Side-chain changes in a nanobody directed at a Gnk2-homologous domain

The starting design was a 121-residue nanobody (VHH): QLQLVETGGGLVKPGGSLRLSCVVSGFTISFHGMAWVRQAPGKELEWVSSIVDLVGEIYYEDSVKGRFTISTDNAKNTLYLQMSSLKPEDTAVYYCARLRQSGGRVYFDHWGQGTQVTVSS

Its target was the Gnk2-homologous domain of Arabidopsis thaliana cysteine-rich repeat secretory protein 55: DSIWQLCNTNSNISASSQVSKNIDSLLATLVSKTPSKGFKTTTSSSYNNKEKVYGLAQCRGDISNTDCSTCIQDAAKKIREVCQNQSDSRILYDFCFLRYSQENF

Predicted starting complex, target first:
């Protein structure tokens, strides 16, 4: 289960928007790339570098790559379930943290 | 074998300052919400302040706003409460607690043993 969730209600988007699709693409990258180093930042955008989204995933430094991978997968699924209409969202699990935003952070 | 150990309490005169520390073992505080909760003699538990460090959220109970500051030192896995402008009403046992948010509810799932703060002339 998550420990904490924040969906920024000042960042509302439609679930069908291009920003929402870019978030899904960004999350797929974070899920695949974070476990090898326990930390990953990435971006996702449309062609012409529009609707850009920034993302970060971080695992605790004392867990296995497998536990990191599982945590990020669960967090990515959950953050879209609870924050699907926000483009600035954060979720915290015991083993990992996940954030995305349209603002560079 | 989660352990939360509070220190830094003591006797202080009104207007004085104290810094409480909570050293945590068994989990990483930056990956959790953390809180200070106090209980005055004969009273119910009262939430004082909380921090969810990685999420960037800090909260204070109204009566301590501007006087108390919650912080963490993640390298030492330690939670702090800097208390200033202390009043007799701040006299209580102060507990460090781990907090969670689930189903829209916020609750505390692990507690320390507490440290006594006494504000008296």
């Amino acid at each position: 289960d998550s420990i904490w969730q924040l969906c920024n209600t000042n960042s509302n988007i439609s679930a069908s928007s291009q920003v929402s699709k870019n978030i899904d693409s960004l999350l797929a990258t974070l899920v695949s790339k974070t476990p090898s180093k326990g930390f990953k930042t990435t971006t996702s955008s449309s062609y012409n570098n529009k609707e850009k989204v920034y993302g970060l995933a971080q695992c605790r430094g004392d867990i296995s790559n497998t536990d990191c991978s599982t945590c990020i997968q669960d967090a990515a699924k959950k953050i879209r379930e609870v924050c699907q209409n926000q483009s600035d969202s954060r979720i915290l699990y015991d083993f990992c943290f996940l954030r995305y935003s349209q603002e560079n952070f | 074998q989660l352990q939360l150990v509070e220190t830094g309490g003591g006797l202080v005169k009104p207007g004085g300052s104290l810094r409480l520390s909570c050293v945590v073992s068994g989990f990483t505080i930056s990956f959790h919400g953390m809180a200070w909760v106090r209980q005055a003699p004969g009273k119910e538990l009262e939430w004082v302040s909380s921090i969810v460090d990685l999420v960037g959220e800090i909260y204070y109970e109204d009566s301590v706003k501007g006087r108390f500051t919650i912080s963490t030192d993640n390298a030492k896995n330690t939670l702090y409460l800097q208390m200033s402008s202390l009043k007799p009403e701040d006299t209580a046992v102060y507990y460090c607690a781990r907090l969670r948010q689930s189903g829209g509810r916020v609750y505390f799932d692990h507690w320390g043993q507490g440290t006594q703060v006494t504000v008296s002339s």

All structures and outcomes were computed, and none was confirmed by experiment. Numbering is sequential along each chain and follows no antibody scheme.

In CDR1 of the binder, F31 lay against target Q58, C59, R60, L92, F95 and C96, T28 met target R60, and H32 touched target I3 and hydrogen-bonded to target D94. In CDR2, V52, L54, V55 and E57 covered strand residues W4, L6, R90, L92 and F97 of the target. In CDR3, L99, Q101 and V106 gathered around target W4, with Q101 also hydrogen-bonding to the neighbouring target backbone.

1. G33A+Q101N changed a glycine that grazed target I3 and a glutamine that contacted target I3, W4 and Q5. When these changes entered the starting design, predicted binding declined. No reliable pose emerged to explain the loss, and the starting design was kept.

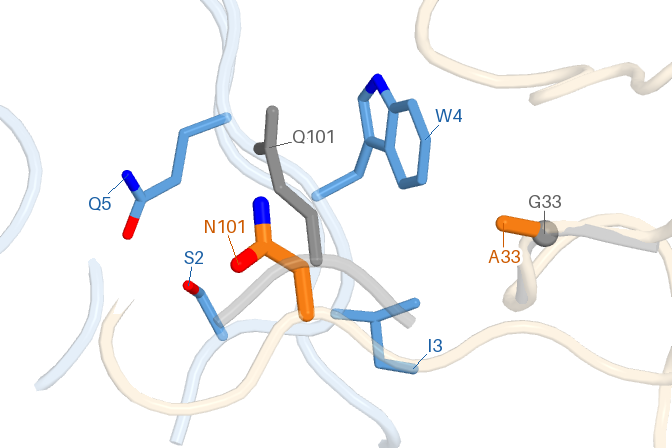
Q101N and G33A near target I3, W4 and Q5, with old side chains in gray, new ones in orange and target residues in blue. These views use one predicted model apiece and draw its polar contacts as dashes; only those that persist from model to model count as bonds in the text.

2. V55L+Q101N paired the same glutamine change with replacement of a valine contacting target W4, L6, R90 and L92. Predicted affinity increased greatly, and both changes were carried forward. L55 rested on target W4 and R90, keeping the backbone hydrogen bond to the latter. N101 touched target W4 and hydrogen-bonded to target S2 and I3. Binder R100 gained contact with target S2 and a salt bridge to target D94, while H32 lost its bond to that aspartate and its contact with target I3. The shorter amide may have helped reseat CDR3, but given variant 1, it could not be credited alone.

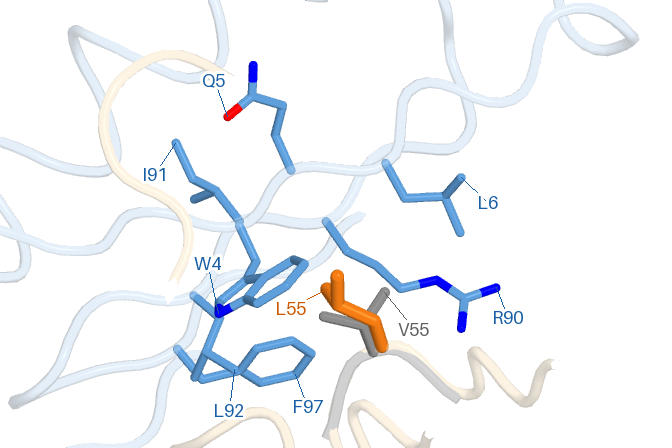
V55L beside target W4, L6, R90 and L92.

3. L55Y+L99F put aromatic rings in place of two leucines on target W4, the first also touching target R90. The variant was predicted to bind far more weakly than the best design so far. Its placement was uncertain, but the rings may have crowded the tryptophan.

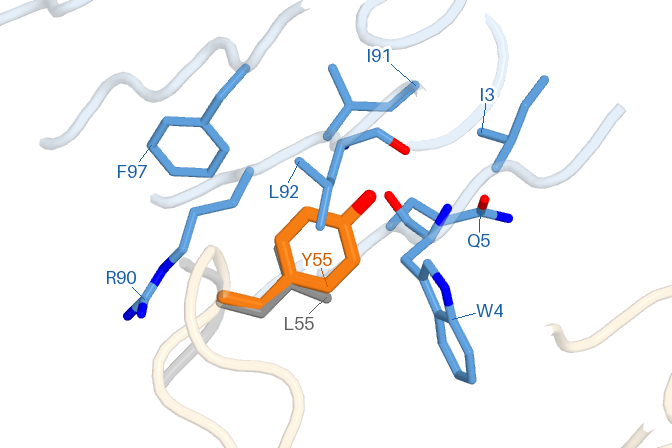
L55Y overlaid on the earlier pose, near target W4 and R90.

4. G33R+L55V+E57K altered residues that respectively grazed target W4, lay on target W4 and R90, and touched target L6. Expected affinity afterwards was sharply reduced, with no dependable pose. A long, charged arginine may have fitted poorly where glycine had been, although the reversal at position 55 could also have contributed.

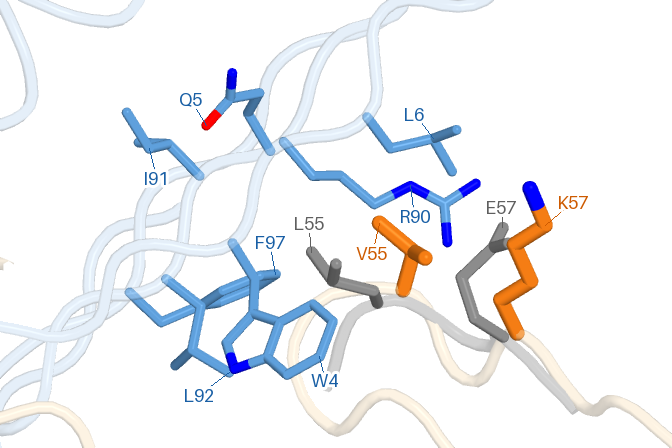
L55V and E57K overlaid on the earlier pose, near target W4, L6 and R90.

5. F31E+N101T replaced the phenylalanine lying by target L92 and F95 and the asparagine bonded to target S2 and I3. With these changes in the best design so far, modelled binding declined steeply. The complex was poorly defined; burying a carboxylate in place of a ring, or losing the amide, may have been costly.

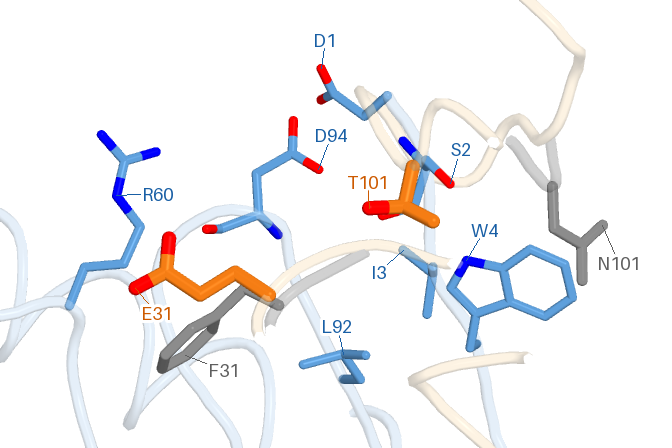
F31E and N101T overlaid on the earlier pose, near target S2, I3, R60 and L92.

6. F31R+G56T+L99G changed that phenylalanine, a glycine skirting target R90 and a leucine on target W4. The variant's computed affinity decreased greatly, and no convincing arrangement was found. Removing two hydrophobic contact residues at once was a plausible cause.

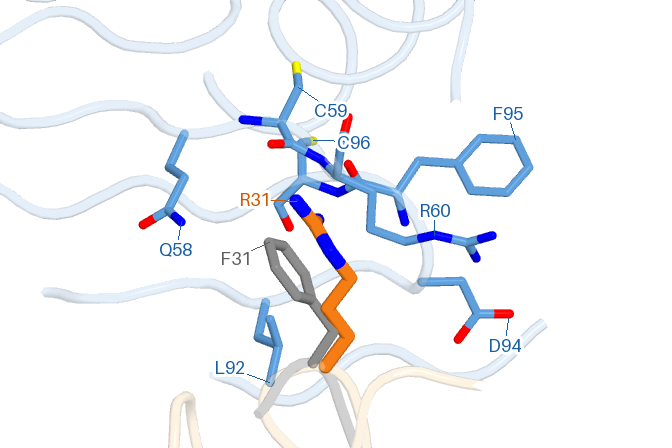
F31R overlaid on the earlier pose, near target R60, L92 and F95.

7. L54I+L55F+R100N altered the leucine on target L92 and F97, the leucine on target W4 and R90, and the arginine paired with target D94. This was a much weaker binder in the prediction, without a trustworthy pose. Asparagine could not preserve the salt bridge, and the reshaped CDR2 side chains may have fitted less well.

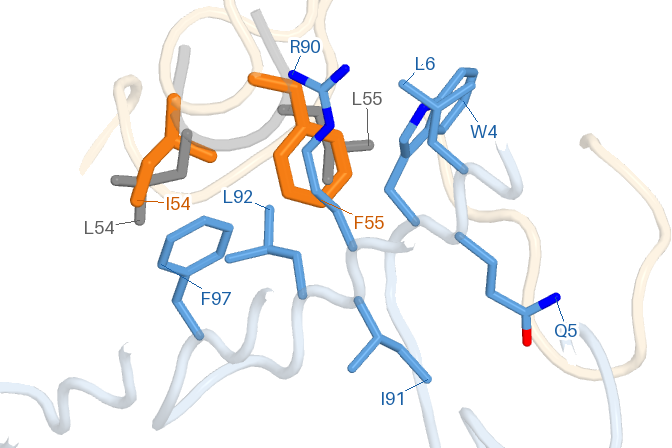
L55F and L54I beside target W4, R90, L92 and F97.

8. F31Q+R100H+S102H replaced the ring by target F95, the arginine on target S2 and D94, and a serine just reaching target D1. Predicted affinity was greatly reduced. The binder could not be placed reliably, perhaps because aromatic packing and charge pairing were given up together.

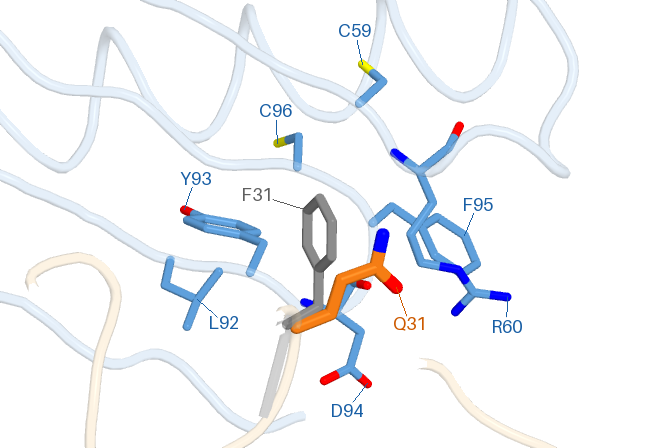
F31Q overlaid on the earlier pose, near target R60, L92 and F95.

9. F31L+S102E again changed the residues by target F95 and D1. When the pair was introduced, predicted binding fell steeply and the pose became uncertain. Leucine may have been a poor substitute for a flat ring, or glutamate may have been repelled by target D1.

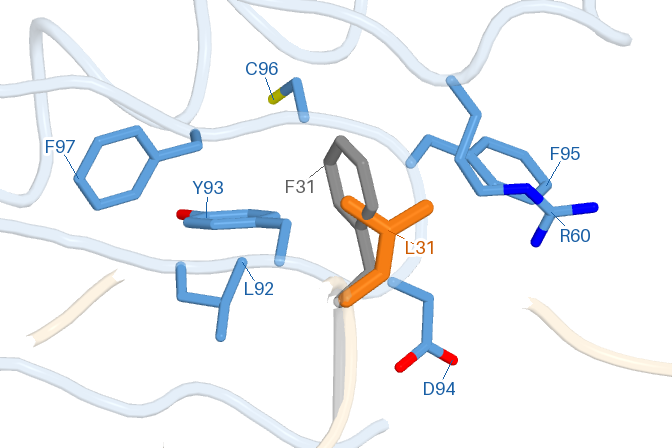
F31L overlaid on the earlier pose, near target L92, F95 and C96.

10. H32S+V52I changed a histidine resting on target D94 and a valine on target W4. The variant's predicted affinity increased, and it became the best design so far. S32 only brushed target L92, while I52 stayed on target W4. Isoleucine's extra carbon may have improved packing, or serine may have left more room around target D94.

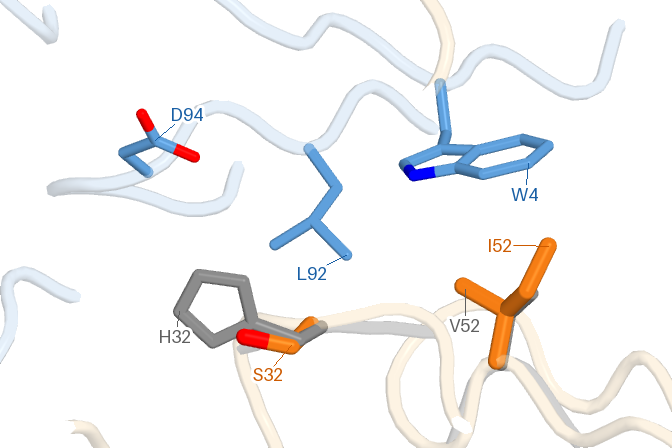
V52I and H32S beside target W4, L92 and D94.

11. G33W+N101V replaced the glycine at the edge of target W4 and the asparagine along target S2, I3 and W4. Against variant 10, this was expected to be a far weaker binder. No clear pose resulted; tryptophan was possibly too bulky, and valine offered no side-chain hydrogen bonds.

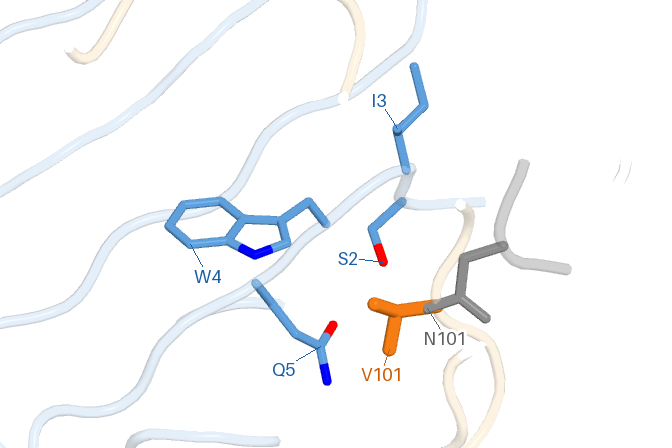
N101V beside target S2, I3 and W4.

12. I52Q+N101G changed the isoleucine on target W4 and the same asparagine. Computed affinity was much reduced, and the interface was unresolved. A polar residue beside the tryptophan and a more flexible CDR3 could each have contributed.

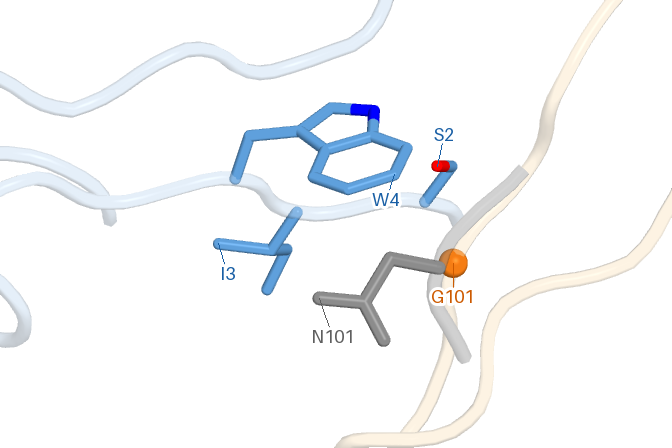
N101G overlaid on the earlier pose, near target S2, I3 and W4.

13. G33A+E57V+S102R altered the glycine grazing target W4, the glutamate on target L6 and the serine near target D1. On their introduction, predicted binding improved, and all three were retained. A33 now pressed against target W4, V57 met target L6, and R102 lightly touched target D1 and S2. Binder L54 gained a backbone hydrogen bond to target R90, and L55 reached target Q5. Better nonpolar packing was a likely reason, although no change was isolated and G33A had also been part of the loss in variant 1.

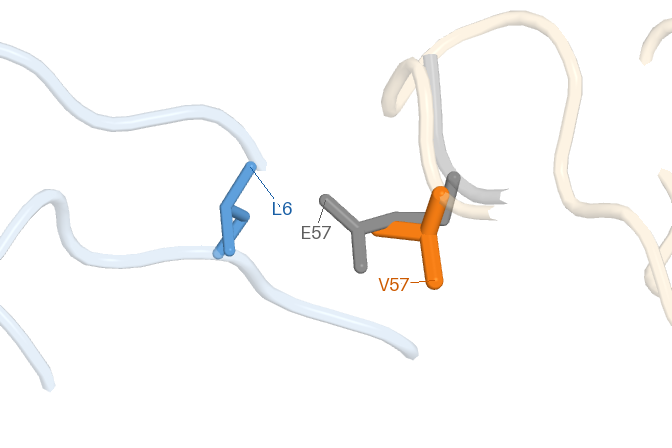
E57V beside target L6.

14. S32F+I52F enlarged the serine brushing target L92 and the isoleucine on target W4. Relative to variant 13, modelled affinity decreased sharply. No credible pose was obtained, possibly because there was too little room for the added rings.

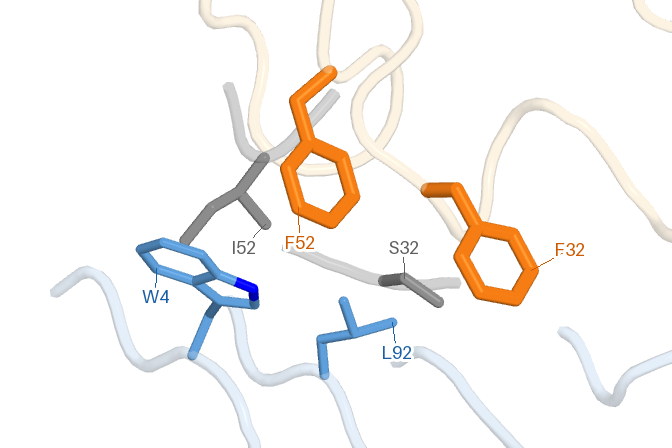
I52F and S32F beside target W4 and L92.

15. I52Q+N101R replaced the isoleucine on target W4 and the asparagine bonded to target S2 and I3. The variant was predicted to be the weaker binder. R101 kept the asparagine's contacts and added a hydrogen bond to target Q5, but Q52 left target W4 for target L92. Binder L55 exchanged target Q5 for target L92, and L54 lost its bond to target R90. The disturbance of CDR2 apparently outweighed the new bond.

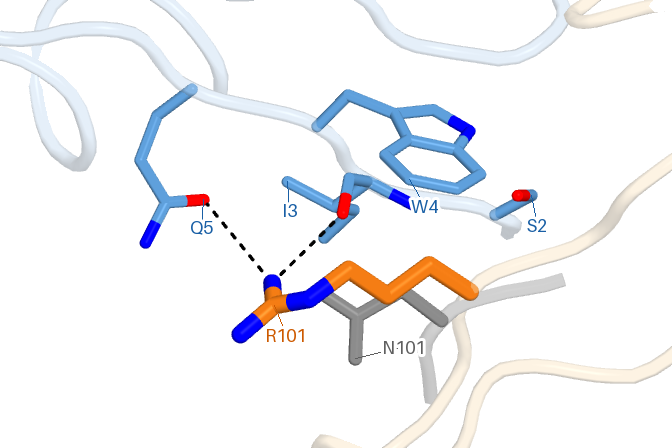
N101R beside target S2, I3, W4 and Q5.

16. L55D+V106T changed the leucine spanning target W4, Q5, R90 and I91 and a valine on target W4. Expected affinity was severely reduced, with no settled pose. Despite the nearby target arginine, this surface probably suited nonpolar packing better than a carboxylate and a hydroxyl.

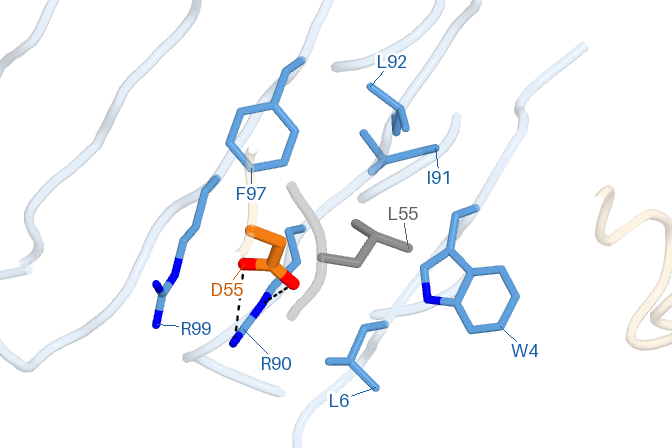
L55D beside target W4, R90 and I91.

17. V57A+R102I altered the valine on target L6 and the arginine skimming target D1 and S2. With these changes, predicted binding held about steady, and neither was adopted. A57 had no consistent target contact, whereas I102 lay against target S2. The effects may have cancelled, or both may have been small.

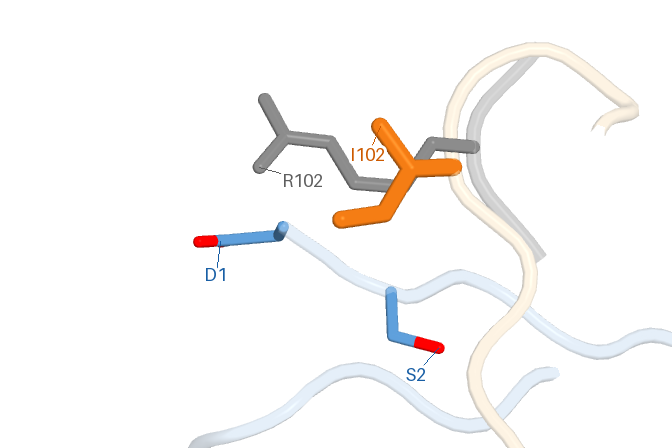
R102I beside target D1 and S2.

The best design overall was variant 13, which carried H32S+G33A+V52I+V55L+E57V+Q101N+S102R. Its interface was modelled with confidence, and it was predicted to bind far better than the starting design.

Final sequence: QLQLVETGGGLVKPGGSLRLSCVVSGFTISFSAMAWVRQAPGKELEWVSSIIDLLGVIYYEDSVKGRFTISTDNAKNTLYLQMSSLKPEDTAVYYCARLRNRGGRVYFDHWGQGTQVTVSS

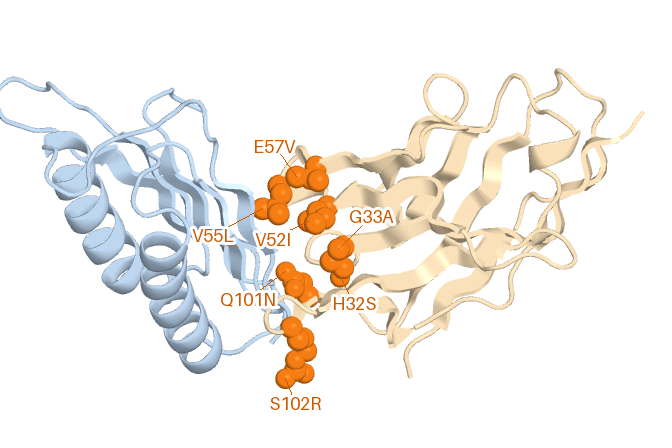
The final complex, with the target in pale blue, the binder in pale orange and side chains that differ from the start as orange spheres.

The predictions favored a binder that surrounded target W4 with small or medium aliphatic side chains (A33, I52, L55, L99 and V106), with L54 on target F97 and V57 on target L6. They favored the aromatic F31 against the target patch around R60, L92 and F95, a positive R100 opposite target D94, and the short amide of N101 hydrogen-bonding along target S2 and I3. Binder position 32 suited a small residue, while positions 57 and 102 appeared more tolerant. Variants fared worse when they replaced F31 or R100, or put aromatic, polar or charged side chains into the aliphatic group around target W4. Because changes were always made in combination, these preferences for individual positions remained inferences.